# Mutating a helical minibinder against a DjlA-type domain

A tyrosine stood out on one of the target's helices, in a site otherwise rich in glutamates and aliphatic side chains. The target was a co-chaperone DjlA N-terminal domain-containing protein from Bacteroidota, and the binder was a 69-residue miniprotein. Every structure and outcome here came from a model's predictions, and none was measured in an experiment.

Target sequence: MSTSPKGRSIKLEHFANLVALAYSDNFLDEQEQAFLSERAEEYGLPADEVQKLIKTADELKFIVPLNEEEKEEQLSDIVYMAMIDGDVHEKEYQLCLAIAEKLGFRKKDLDYVIELTKKLWS

Starting binder: QLRRELRRARRRFIYMAIRIRRAYRRYRRAAKEGGSPEELAAILGRIQYYFIIAKILLRLIRIIKRILQ

That tyrosine, the target's Tyr80, met the binder's Arg7, Arg10, Arg11 and Ile14. Binder helix 1 made most of the contacts, while helix 2 reached the target's Leu120. Each mutant was built on the running best, initially the starting design, and compared with it.

## I14L

For binding to the target, I14L was predicted to be detrimental. The binder's Ile14, in the middle of helix 1, had rested against the target's Ser76, Val79, Tyr80 and Thr117. With leucine, the model could not place the binder reliably. The two side chains are equal in size but branch at different carbons, so shape probably mattered here. The starting design stayed.

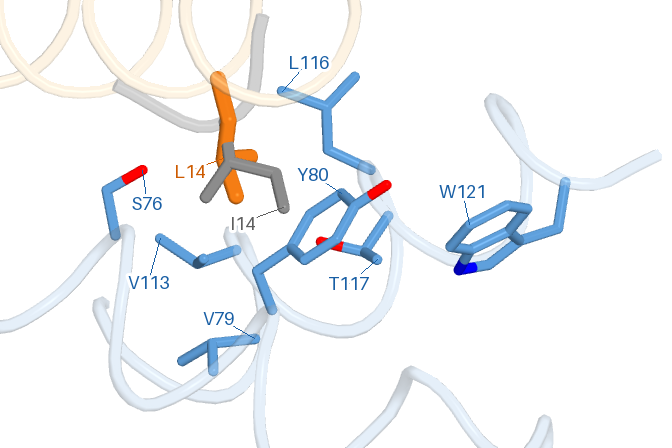
I14L beside target Val79, Tyr80 and Thr117, with the old side chain gray, the new one orange and target residues blue. These views use one predicted model apiece and draw its polar contacts as dashes; the description keeps to bonds found in a majority of the models.

## R21V

A change was made to the binder: R21V. The predicted outcome for binding was an improvement. Arg21 had formed a salt bridge with the target's Asp109, but also sat near its positively charged Arg106. Valine gave up the bridge while still touching target Asp109 and Tyr112, and binder Arg10 gained a hydrogen bond to the backbone of target Leu120. Relief from repulsion may have outweighed the lost ion pair. This became the running best.

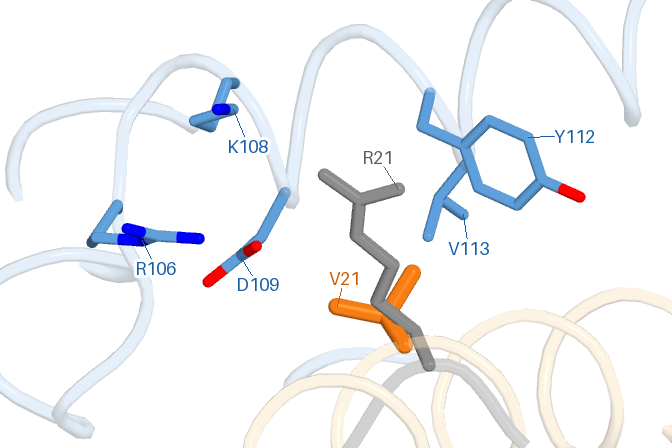
R21V near target Arg106, Asp109 and Tyr112.

## R11Y and R25E

R11Y and R25E in the binder: likely a poorer binder than the running best, according to the model. Tyr11 kept contact with the target's Phe35 and Tyr80 and hydrogen-bonded to its Arg39 and Asp77, but lost the arginine's salt bridge to Glu42. Glu25 paired with target Arg106 in place of Asp109. Both mutations removed a like-charge encounter, so easing repulsion was evidently not always enough. Neither was kept.

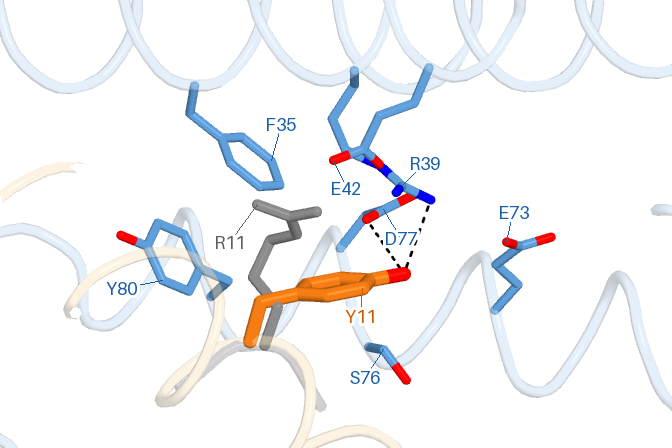
R11Y among target Phe35, Arg39, Glu42, Asp77 and Tyr80.

## R22W and F51K

For binding to the target, R22W with F51K was predicted to be neutral. The binder's Arg22 had made salt bridges with target Glu68 and Glu72. Tryptophan instead hydrogen-bonded to Glu68 and spread across Lys71, Glu72, Gly104 and Phe105. On binder helix 2, Phe51 had only grazed target Tyr112, and lysine made no lasting contact. Broader packing may have offset the lost bridges, or they may have been worth little. The running best was unchanged.

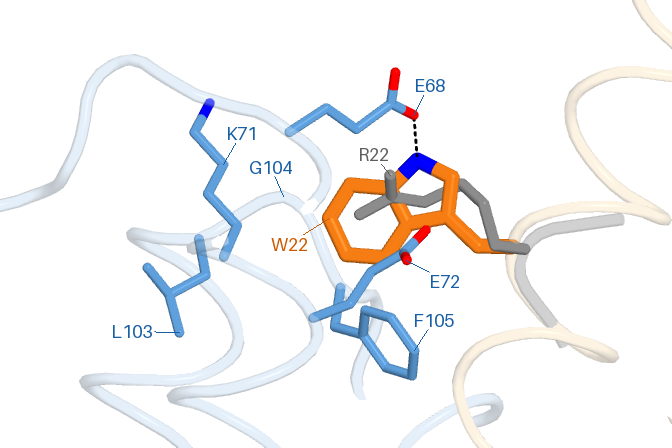
R22W alongside target Glu68, Lys71, Glu72 and Phe105.

## R7I and V21Y

Two changes were made to the binder: R7I and V21Y. The predicted outcome for binding was a steep decline. Ile7 lay against the target's Ala34, Phe35, Glu38 and Tyr80, but could not keep the arginine's salt bridge to Glu38. Tyr21 added a hydrogen bond to target Asp109, while binder Phe13 lost contact with target Leu116. The missing charge or the added bulk could have been responsible, and both mutations were dropped.

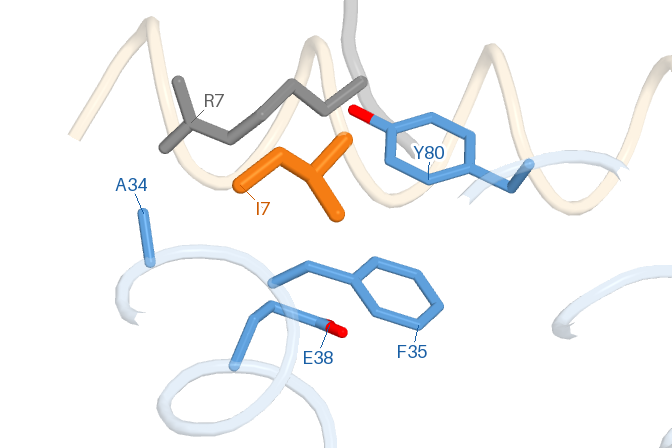
R7I next to target Ala34, Phe35, Glu38 and Tyr80.

## R4L and R11E

R4L and R11E in the binder: predicted to bind far more poorly than the running best. Arg4 and Arg11 had paired with the target's Glu41 and Glu42, respectively. The mutant gave no trustworthy complex to inspect. Leucine cannot form a salt bridge, and Glu11 would bring negative charge toward an acidic stretch, so electrostatics was a plausible cause. The pair was discarded.

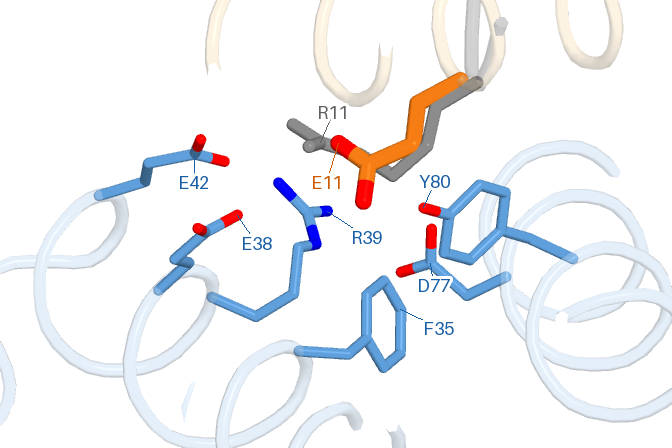
R11E laid onto the earlier design's pose, near target Glu38, Arg39, Glu42 and Asp77.

## F13D

For binding to the target, F13D was predicted to be strongly detrimental. The binder's Phe13 had covered target Leu116 and Leu120, and with aspartate the model found no dependable binding mode. Burying a carboxylate against leucines strips away its water without supplying a polar partner, which probably explained the result. Phenylalanine stayed.

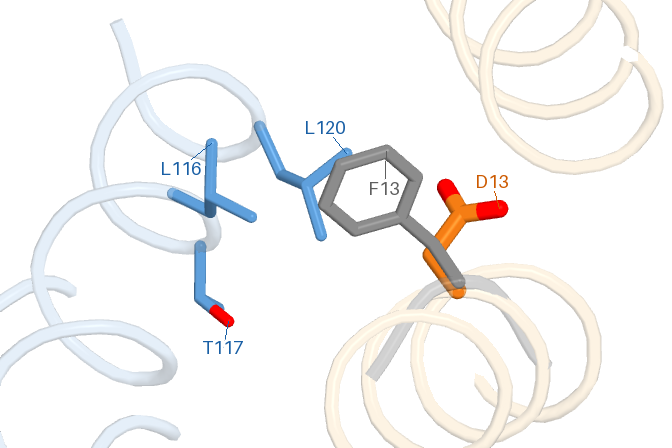
F13D laid onto the earlier design's pose, beside target Leu116, Thr117 and Leu120.

## I14A and A17I

Two changes were made to the binder: I14A and A17I. The predicted outcome for binding was a large decline, and the mutant's placement was uncertain. Alanine at 14 would leave space beside the target's Val79 and Tyr80. Isoleucine at 17 might crowd target Val113, which the original alanine had already touched. Moving bulk one turn along the helix apparently did not preserve the fit, and neither mutation was kept.

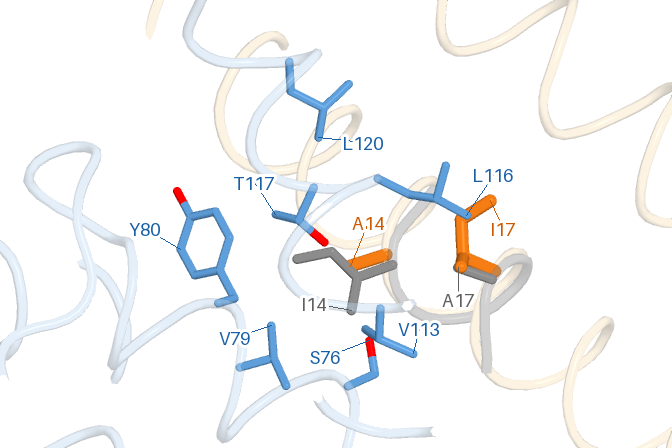
I14A and A17I facing target Val79, Tyr80, Val113 and Leu116.

## R10K and R22G

R10K and R22G in the binder: likely a better binder than the running best, by prediction. Lys10 still lay against the target's Leu120 and Trp121, though without the hydrogen bond to the Leu120 backbone. Gly22 gave up the bridges to target Glu68 and Glu72, only brushing the latter.

Meanwhile, binder Arg26 picked up a salt bridge with Glu72, and binder Val21 reached target Phe105. Removing the long side chain at 22 may have let its neighbors settle in, but neither mutation was tested alone. Both entered the running best.

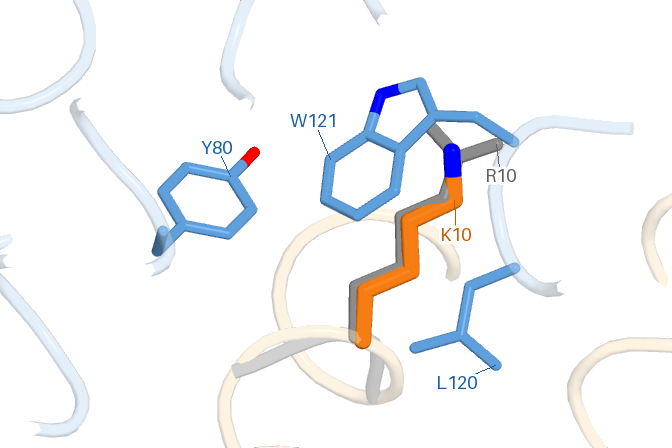
R10K near target Tyr80, Leu120 and Trp121.

## R11M

For binding to the target, R11M was predicted to be detrimental. Methionine preserved the contacts with target Phe35, Arg39 and Tyr80 and removed the repulsion from Arg39, but lost the salt bridge to Glu42. Tyrosine had lost that bridge too. This single mutation suggested that the positive charge at binder position 11 was worth its awkward neighbor. Arginine stayed.

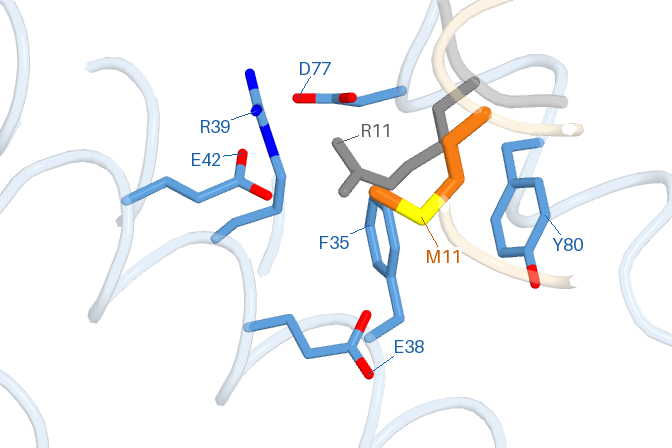
R11M among target Phe35, Arg39, Glu42 and Tyr80.

## A17G and I18R

Two changes were made to the binder: A17G and I18R. The predicted outcome for binding was a sharp decline, with no credible docked arrangement. Ala17 had touched the target's Val113, and Ile18 had nestled among its Glu72, Leu75, Ser76, Phe105 and Val113. Glycine would remove a methyl group and could loosen the helix, while arginine would push a long, charged chain into a partly nonpolar spot. Either might have hurt, and both were dropped.

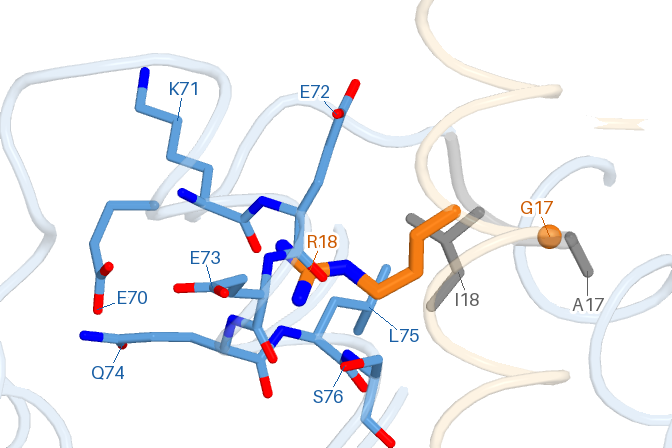
I18R and A17G laid onto the earlier design's pose, near target Glu72, Leu75 and Ser76.

## Y15S

Y15S in the binder: likely on par with the running best in predicted binding. Tyr15 had leaned on the target's Glu72, Glu73 and Ser76, whereas serine simply hydrogen-bonded to Glu73. Binder Arg19 also switched its salt bridges from target Glu69 and Glu72 to Glu73. The ring seemed dispensable on this polar surface, but with no gain, the mutation was not carried forward.

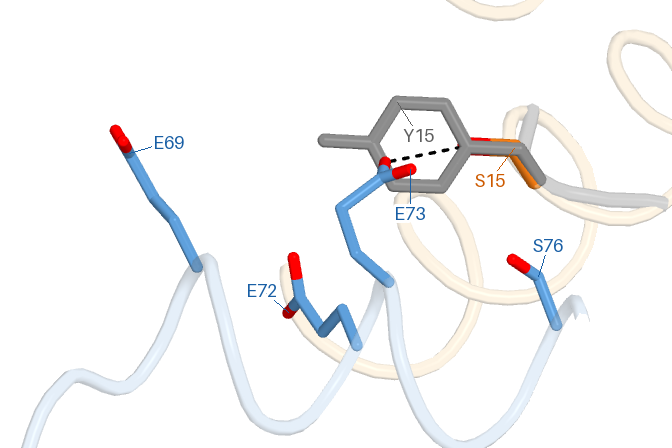
Y15S beside target Glu69, Glu72, Glu73 and Ser76.

## I14H and Y15L

For binding to the target, I14H with Y15L was predicted to be detrimental. His14 kept the isoleucine's neighbors and added hydrogen bonds to target Ser76 and Thr117. Leu15 touched target Glu73 and Ser76 but lost Glu72, and binder Ala17 lost target Val113. Since position 15 had tolerated serine, histidine was the likelier cause: its hydrogen bonds may not have repaid burying a polar ring. Neither mutation was kept.

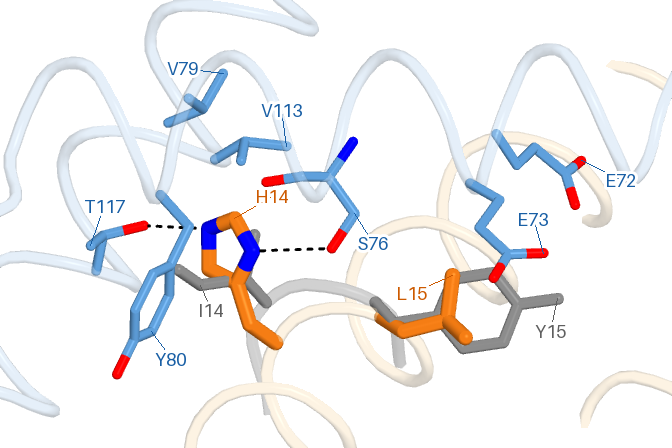
I14H and Y15L against target Glu73, Ser76, Val79, Tyr80 and Thr117.

## I18V and I61V

Two changes were made to the binder: I18V and I61V. The predicted outcome for binding was an improvement. Val18 lost the target's Phe105 but retained Glu72, Leu75, Ser76 and Val113. On helix 2, Val61 touched target Leu120 as isoleucine had.

Binder Ile14 now also reached Leu120, and binder Ala17 reached target Leu116. Trimming a carbon at each position may have let the helices seat more closely, though the credit could not be divided. This became the running best.

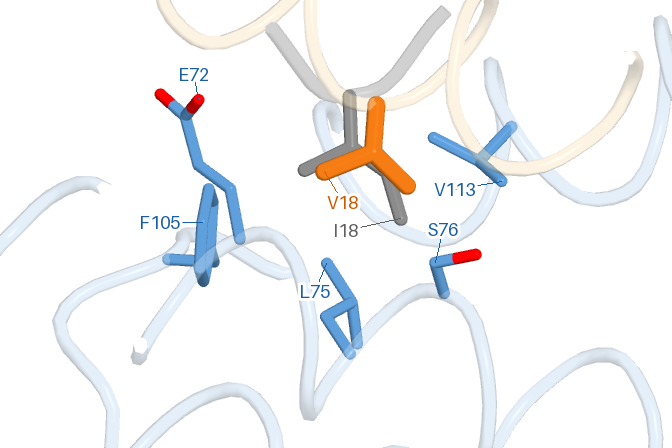
I18V among target Glu72, Leu75, Ser76, Phe105 and Val113.

## F13W and R25N

F13W and R25N in the binder: expected to bind more poorly than the running best. Trp13 added target Thr117 to its contacts with Leu116 and Leu120, but binder Ala17 lost target Val113 and Leu116. Arg25 had touched target Phe105 and hydrogen-bonded to the Gly104 backbone, whereas asparagine bonded to Arg106 and Asp109. The larger ring may have propped the helix away, or the lost loop contacts may have mattered. Both mutations were dropped.

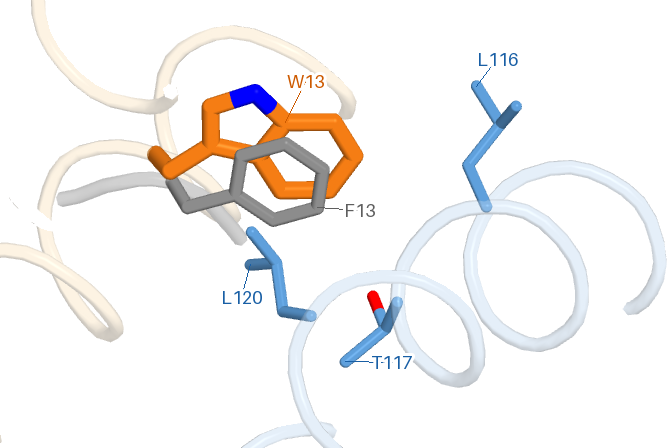
F13W beside target Leu116, Thr117 and Leu120.

## I14V and V18H

For binding to the target, I14V with V18H was predicted to be severely detrimental, and the model could not settle on a complex. Valine at 14 would offer less surface to the target's Val79, Tyr80, Thr117 and Leu120. Histidine at 18 would put a larger, polar ring where valine had met target Leu75 and Val113. The pairing left valine's own effect unknown, and the running best stood.

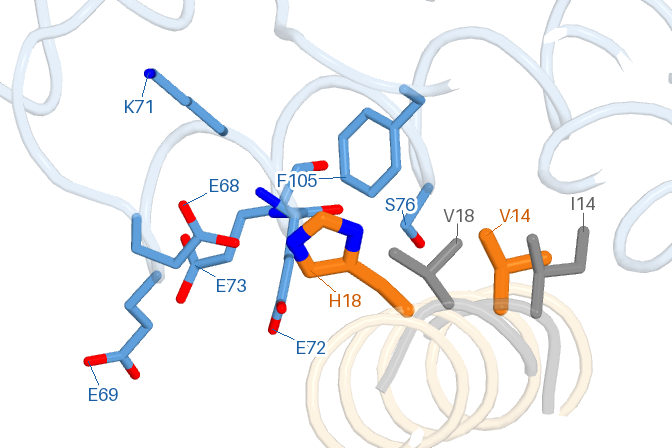
I14V and V18H laid onto the earlier design's pose, near target Glu72, Ser76 and Phe105.

## F13W and I14L

Two changes were made to the binder: F13W and I14L. The predicted outcome for binding was a large decline. Trp13 again reached target Thr117, but Leu14 lost Thr117 and Leu120, keeping Ser76, Val79 and Tyr80. Binder Lys10 also lost Leu120, and binder Ala17 again lost target Val113 and Leu116. Leucine had already hurt on its own, and tryptophan may have compounded the mismatch. Neither was kept.

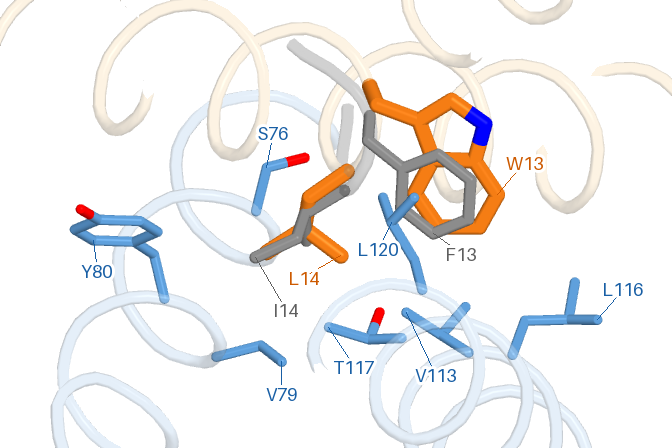
I14L and F13W facing target Val79, Tyr80, Leu116, Thr117 and Leu120.

## What the target wanted from a binder

The best design carried R10K, I18V, R21V, R22G and I61V. It was predicted to bind far better than the start, with a confidently modelled interface.

Final binder: QLRRELRRAKRRFIYMAVRIVGAYRRYRRAAKEGGSPEELAAILGRIQYYFIIAKILLRLVRIIKRILQ

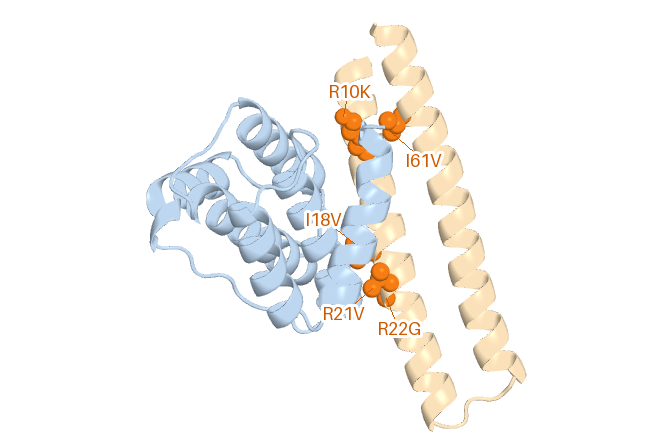
The whole final complex, with the target pale blue, the binder pale orange and side chains that differ from the start as orange spheres.

The predictions favored a closely fitted nonpolar stripe on binder helix 1. Phe13 covered the target's Leu116 and Leu120, and Ile14 fitted against its Val79, Tyr80 and Thr117. Small side chains suited the rest of the stripe, with Ala17, Val18 and Val21 all meeting target Val113. From helix 2, Leu58 and Val61 added contact with target Leu120.

Around that stripe, the predictions favored positive charges facing the target's glutamates. The clearest case was binder Arg11 with Glu42, while Arg4 with Glu41 and Arg7 with Glu38 had support only from paired mutations. Binder positions 15 and 22 were more forgiving.

The predictions argued against charge at binder positions 13 and 21, against leucine at 14, and against giving up the arginine at 11. Less directly, they disfavored larger or polar side chains at 13, 14, 17 and 18, even where these added contacts or hydrogen bonds.